Designing a minibinder against an Lrp/AsnC family regulator

An arginine projects from a helix of our target, an Lrp/AsnC family transcriptional regulator from Alphaproteobacteria. Its charged tip and long stem sit beside a hydrophobic patch bordered by a strand and a loop.

The target sequence is: MLKDDERTLLAALQRDGRLSIQELAERVHMSASTCWRKIRALEERGVITGYAALVDPEKVGLMEAVFVHVRLEKHVRMNTERFMEVVLSRPEVQECYATTGDEDYVLKVLASDMRAYRRFLEDVLMQMPYIDHIRSNVVLRTIKRDPVIAPEIMPAAAAS

The starting binder, 86 residues forming two helices, is: SVEALRNLIKFVMIAEIQATIAIYDVKRKREKLRKKSEEDGEDYGDEIEKLEKIKEALLEIRKGLNELIELLEPFLKKLEKKEKKQ

Computed backbone of the complex, before any changes:
Amino acid sequence: MLKDDERTLLAALQRDGRLSIQELAERVHMSASTCWRKIRALEERGVITGYAALVDPEKVGLMEAVFVHVRLEKHVRMNTERFMEVVLSRPEVQECYATTGDEDYVLKVLASDMRAYRRFLEDVLMQMPYIDHIRSNVVLRTIKRDPVIAPEIMPAAAAS
Amino acid sequence: SVEALRNLIKFVMIAEIQATIAIYDVKRKREKLRKKSEEDGEDYGDEIEKLEKIKEALLEIRKGLNELIELLEPFLKKLEKKEKKQ
Repeated sequence: MLKDDERTLLAALQRDGRLSIQELAERVHMSASTCWRKIRALEERGVITGYAALVDPEKVGLMEAVFVHVRLEKHVRMNTERFMEVVLSRPEVQECYATTGDEDYVLKVLASDMRAYRRFLEDVLMQMPYIDHIRSNVVLRTIKRDPVIAPEIMPAAAAS
Repeated sequence: SVEALRNLIKFVMIAEIQATIAIYDVKRKREKLRKKSEEDGEDYGDEIEKLEKIKEALLEIRKGLNELIELLEPFLKKLEKKEKKQ
């Protein structure tokens, strides 16, 4: 559970990770020393897992995103491990989740164009004989992609 | 317009990908039926024949989609050059 001041710090940091400690402290109404200490505590607790630049895929030539749904042949644990090894090795796969429903996994695949995705499909996914079913949903337009975890949806700290 | 042609080619490529996935699914379903026949001793020959006909139709559709892409791409390239000059 996060305290109110921790939630405020996280909100500010997620929107601009390049704020100086002084700028951040002013924005959240803390002394610089208190702000620095609270940030270090959040890092140590693993609430802040790291800092990274956010990149627009289209501005670096990755013009296509595809959500790929995969069902594996059931009953063989080795097939799941082999599938995950392949997925983890491929930089085209930005995200992969095990989900409920009729398919087992959903992947987010980035590609420069539809031909590049076509090659990934044939050379990577279709080479795995233990895949029972593949479904591709090509992104036509990105409506929202917000990396911020909004403090408004975080549970409130318990009163004491 | 250049935008409309670009979008048309993209949707034809998406259709080609869907045909490729469908061909893959048909091949896997045939293999599963052959395995099932070996396991239970039942004859699935009629179902396998239907799947073979579906695969052949899908291959013909995919061939036509690839031919369409090859016809349309030079037109798009020409129009993109003309648009850049203006």

All structures and binding effects here are inferred by computation, not observed in experiments. Each variant is compared with the baseline, the best design so far. Edited residues always belong to the binder.

Q: Thr20, on the first helix, hydrogen-bonds to that target arginine, Arg118, and rests against it and Met126. What does Thr20 to Ala do to binding?

A: Predicted binding is about unchanged, so Thr stays. Ala only grazes target Glu122 and Met126, but binder Arg62 now pairs with target Glu122 and binder Asn66 hydrogen-bonds to target Arg118, perhaps compensating.

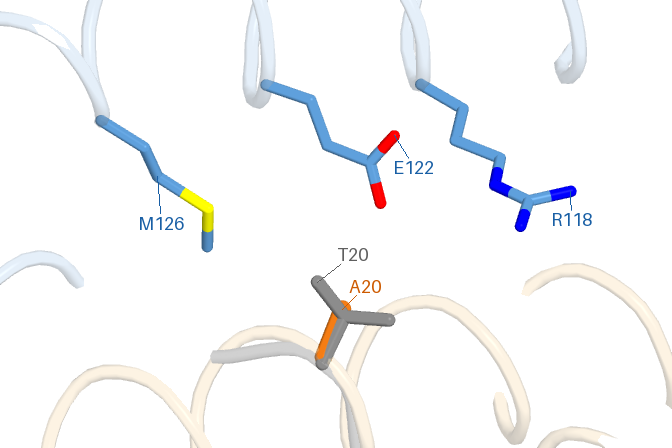
Thr20 to Ala, with the old side chain gray, the new one orange, and target Arg118, Glu122 and Met126 blue. The close-ups each come from a single predicted structure, whose polar contacts are dashed; the text goes by what most predictions agree on, which may be fewer bonds.

Q: Met13, on the first helix, lies against target Met114. Would Met13 to Leu disrupt binding?

A: No, modelled binding looks undisturbed. Leu touches target Met114 and Arg115 and seems a fair hydrophobic substitute, but is not adopted.

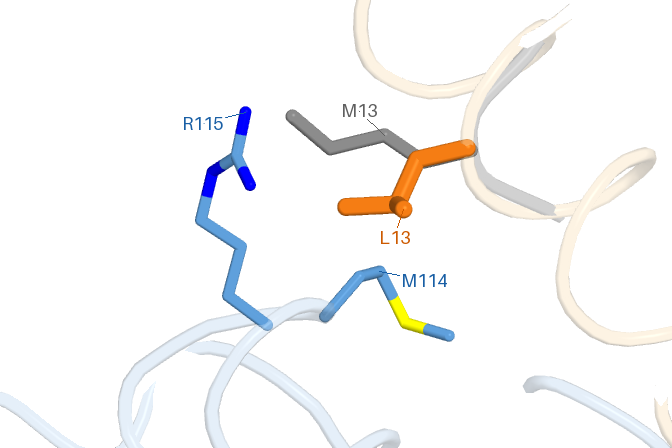
Met13 to Leu, with target Met114 and Arg115.

Q: Ile17, on the first helix, nestles against target Tyr117 and Arg118. Is Ile17 to Glu affinity-enhancing, affinity-reducing or neutral?

A: Affinity-reducing, by prediction, so Ile stays. No reliable bound arrangement emerges, plausibly because burying a charge among hydrophobic groups is costly.

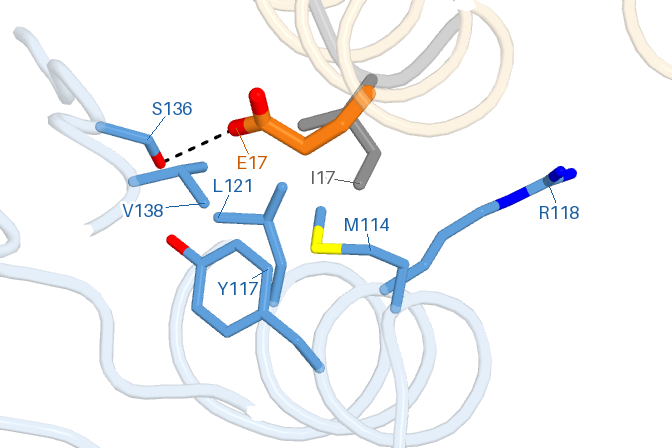
Ile17 to Glu, with target residues including Tyr117, Arg118 and Leu121.

Q: Back at the contact with target Met114, how does Met13 to Pro affect binding?

A: It impairs predicted binding and is dropped. The binder's placement becomes uncertain. Since Leu was tolerated, the likely trouble is proline interrupting the helix's backbone hydrogen bonds.

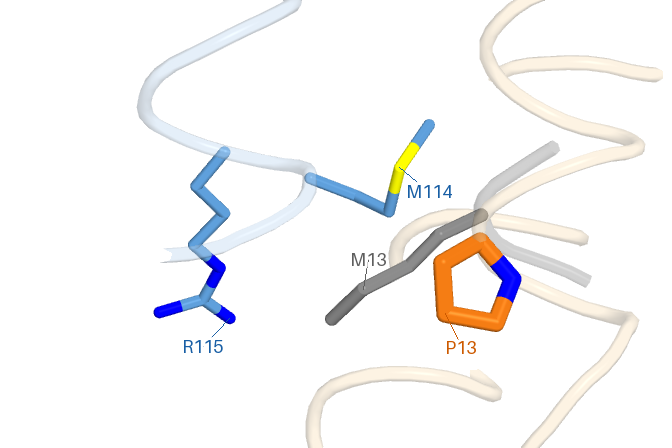
Met13 to Pro, with target Met114 and Arg115.

Q: Arg62, on the second helix, sits near the similarly charged target Arg118. Would Arg62 to Gln disrupt binding?

A: No, computed binding is much the same, and the baseline holds. Gln hardly reaches target Arg118, and the repulsion it removes was probably minor.

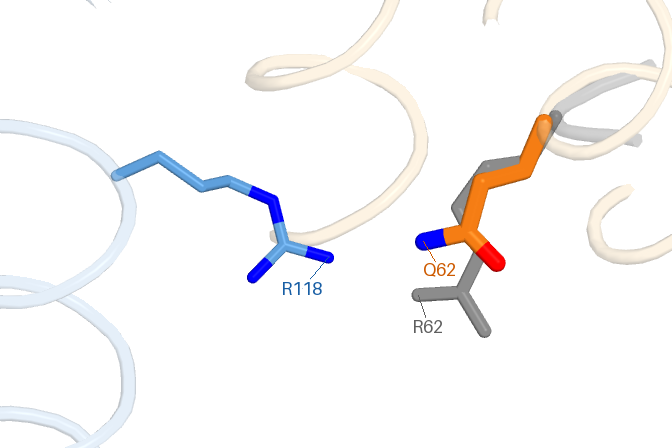
Arg62 to Gln, with target Arg118.

Q: Glu16, on the first helix, lies along target Arg118 and forms a salt bridge with it. How would you classify Glu16 to Asp?

A: Neutral in predicted affinity, so Glu stays. The shorter acid preserves the bridge, which may be enough. Binder Thr20 trades target Arg118 for Glu122, which also pairs with binder Arg62.

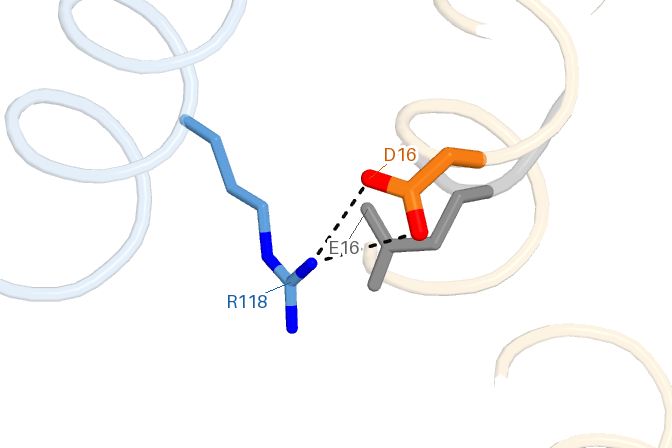
Glu16 to Asp, with target Arg118.

Q: Along the first helix, Phe11 brushes target Leu140, Glu16 pairs with target Arg118, and Gln18 hydrogen-bonds to target Ser136's backbone. Binder Tyr24 touches target Met126 and Ile134 and bonds to Ile131's backbone. What do Phe11 to Met, Glu16 to Lys, Gln18 to Arg and Tyr24 to Arg do together?

A: They impair modelled binding and are discarded. There is no dependable pose to inspect. Positive charge near target Arg118 and lost aromatic packing are both suspects.

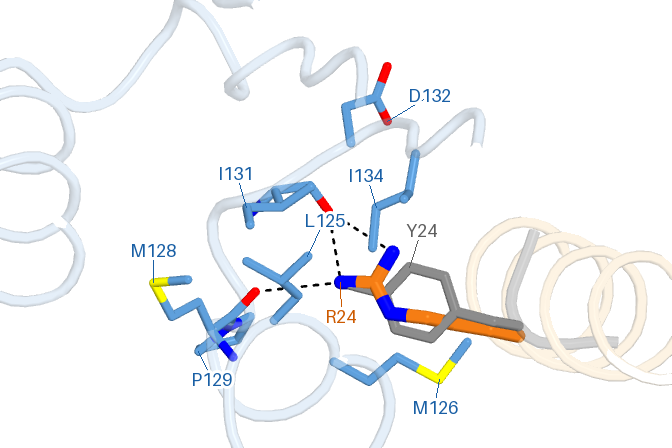
Tyr24 to Arg, with target residues including Met126, Ile131 and Ile134.

Q: Glu16 and Thr20 hold target Arg118. Binder Arg28, on the first helix, pairs with target Glu73 and bonds to the target backbone at Pro129 and Ile131. The binder's own Glu73, on the second helix, pairs with target Arg115. Would Glu16 to Leu, Thr20 to Lys, Arg28 to Asn and Glu73 to His disrupt binding?

A: Yes, predicted binding falls sharply, and none is kept. The binder cannot be placed reliably, perhaps because the charges behind those salt bridges vanish together.

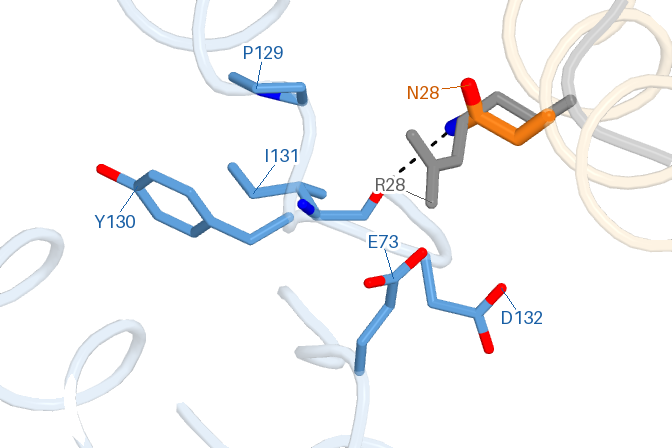
Arg28 to Asn, with target residues including Glu73, Pro129 and Ile131.

Q: Asp25, on the first helix, skims target Asp132, His133 and Ile134. Is Asp25 to Asn affinity-enhancing, affinity-reducing or neutral?

A: Strongly affinity-enhancing, as computed, and it becomes the baseline. Asn settles against target His133 and hydrogen-bonds to it and to Ile134's backbone. Binder Ile21, Tyr24 and Arg28 gain packing too. The likely reason is that an amide can donate hydrogen bonds and brings no negative charge near target Asp132.

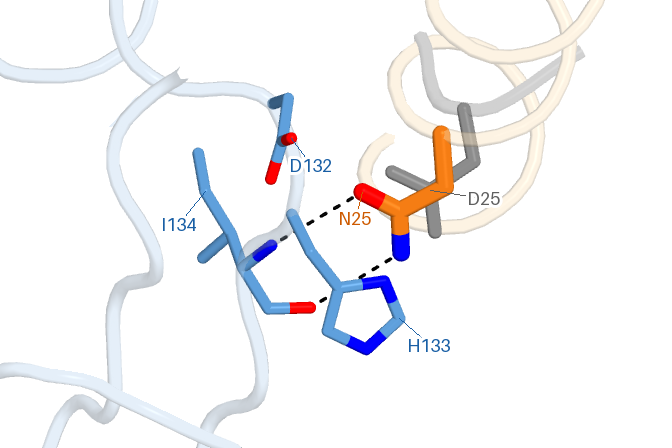
Asp25 to Asn, with target Asp132, His133 and Ile134.

Q: Phe11 now rests on target Leu140, Glu16 pairs with target Arg118, and binder Tyr24 and Arg28 grip the target loop around Ile131. What do Phe11 to Met, Glu16 to Gln, Tyr24 to Asp and Arg28 to Glu do?

A: They greatly impair predicted binding and are rejected. No trustworthy pose results. New acids near target Asp132 and the missing ring could contribute, though the effects cannot be separated.

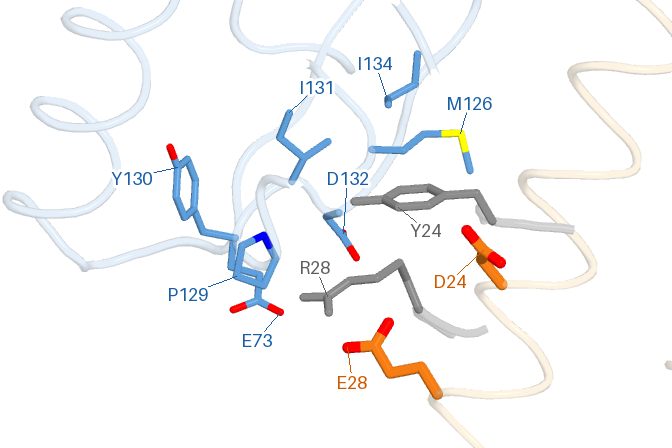
Tyr24 to Asp and Arg28 to Glu, with target residues including Glu73, Met126 and Asp132.

Q: Tyr24 presses on target Met126, Ile131 and Ile134 and hydrogen-bonds to the target backbone at Met128 and Ile131. Would Tyr24 to Phe disrupt binding?

A: No, it enhances modelled binding and joins the baseline. Phe keeps the packing without those hydrogen bonds. Binder Arg28 now bonds to target Met128's backbone and leans on Pro129, while binder Lys35 takes over its bridge to target Glu73. The ring seems to be what counts, and removing the hydroxyl may let Arg28 fit the loop better.

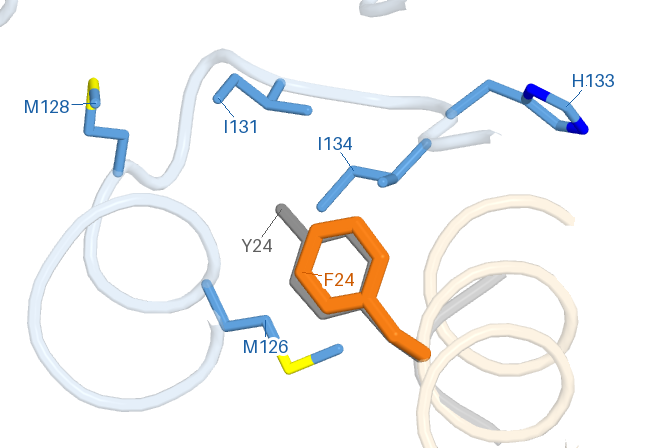
Tyr24 to Phe, with target residues including Met126, Ile131 and Ile134.

Q: On the first helix, Ile14 touches target Met114 and Val138, and Ile21 touches target Leu121 and Ile134. Binder Glu16 and Glu73 pair with target Arg118 and Arg115, respectively. How would you classify a variant with Ile14 to Leu, Glu16 to Lys, Ile21 to Leu and Glu73 to Pro?

A: Strongly affinity-reducing, by prediction, so the baseline stands. The leucines keep their packing, but Lys16 brings like charge to target Arg118 and Pro73 loses its bridge. Binder Lys10, Gln18 and Thr20 also lose polar bonds to target Glu64, Ser136 and Arg118. Repulsion and a distorted second helix may share the blame.

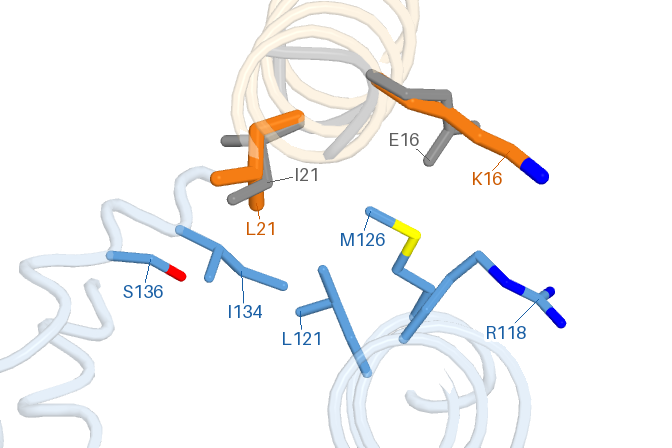
Ile21 to Leu and Glu16 to Lys, with target residues including Arg118, Leu121 and Ile134.

Q: Leu59, Pro74 and Glu83 on the second helix, and Gln86 at the tail, make no lasting target contact. What do Leu59 to Glu, Pro74 to Ala, Glu83 to Ala and Gln86 to Asn do?

A: They enhance computed binding, and all are carried forward. The new residues also stay off the target, so contacts don't explain the gain. Removing proline might steady the helix, but no variant isolates that edit.

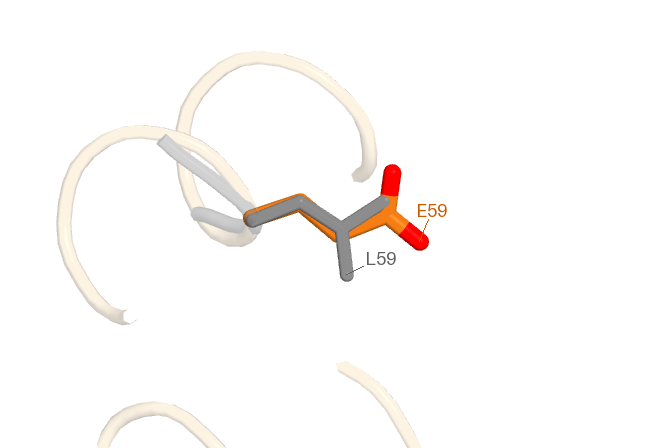
Leu59 to Glu, with no target residue close enough to draw.

Q: Binder Met13, Glu16 and Ile17 cover target Met114, Tyr117 and Arg118, while binder Arg28 bonds to the target backbone at Met126, Met128, Pro129 and Ile131. Would Met13 to Tyr, Glu16 to Met, Ile17 to Val and Arg28 to Asp disrupt binding?

A: Yes, a severe loss is predicted, and the edits are dropped. Tyr13 and Val17 still pack, but Met16 cannot form the salt bridge and Thr20 leaves target Arg118. Asp28 loses the backbone bonds and sits near the negative target Asp132. These polar losses probably outweigh any added packing.

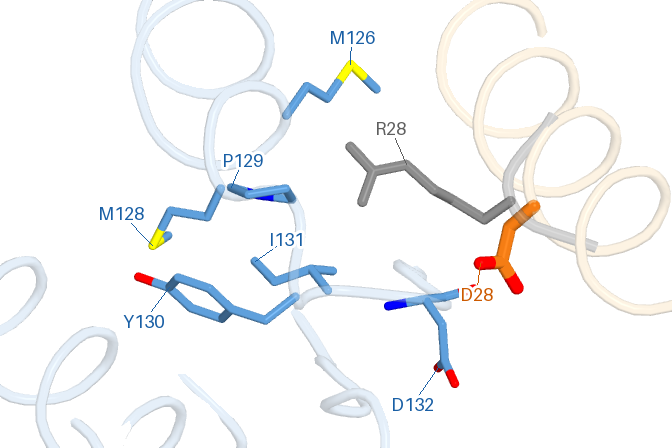
Arg28 to Asp, with target residues including Pro129, Ile131 and Asp132.

Q: Lys35, on the first helix, forms a salt bridge with target Glu73. Is Lys35 to Arg affinity-enhancing, affinity-reducing or neutral?

A: Neutral, as modelled, so Lys stays. Arg keeps the bridge, suggesting either positive side chain serves.

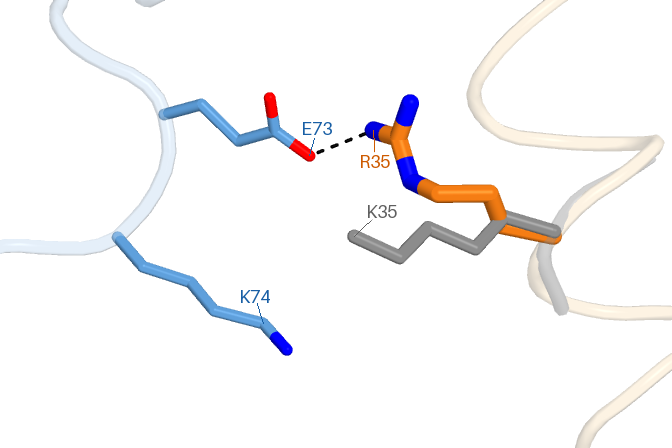
Lys35 to Arg, with target Glu73 and Lys74.

Q: Asp46, on the second helix, has no persistent target partner. What does Asp46 to Gln do to binding?

A: It leaves predicted binding about unchanged and is not kept. Gln finds no partner either, which likely explains the result.

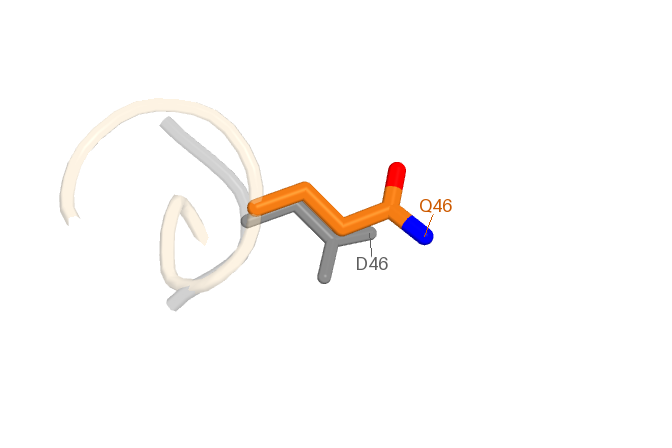
Asp46 to Gln, with no target residue close enough to draw.

The best design carries Tyr24 to Phe, Asp25 to Asn, Leu59 to Glu, Pro74 to Ala, Glu83 to Ala and Gln86 to Asn. It has a confidently modelled interface and is predicted to bind far better than the start.

Its sequence is: SVEALRNLIKFVMIAEIQATIAIFNVKRKREKLRKKSEEDGEDYGDEIEKLEKIKEALEEIRKGLNELIELLEAFLKKLEKKAKKN

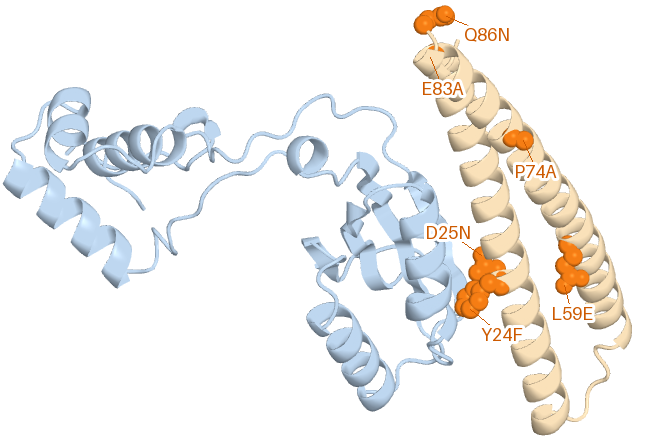
The final complex, with the target pale blue, the binder pale orange and side chains that differ from the start as orange spheres.

The predictions favor a binder whose first helix lays hydrophobic side chains at positions 11, 13, 14, 17 and 21 against the target, with a ring at 24, preferably Phe. They favor Asn over Asp at 25, facing the target strand, the largest gain from a single edit. The best design also keeps Arg28 on the target loop's backbone, an acid at 16 for target Arg118 and a positive charge at 35 for target Glu73.

The predictions argue against Glu at binder position 17 and Pro at 13. They also discourage charge at 24, an acid at 28 and losing the acid at 16, though that evidence comes only from combined edits.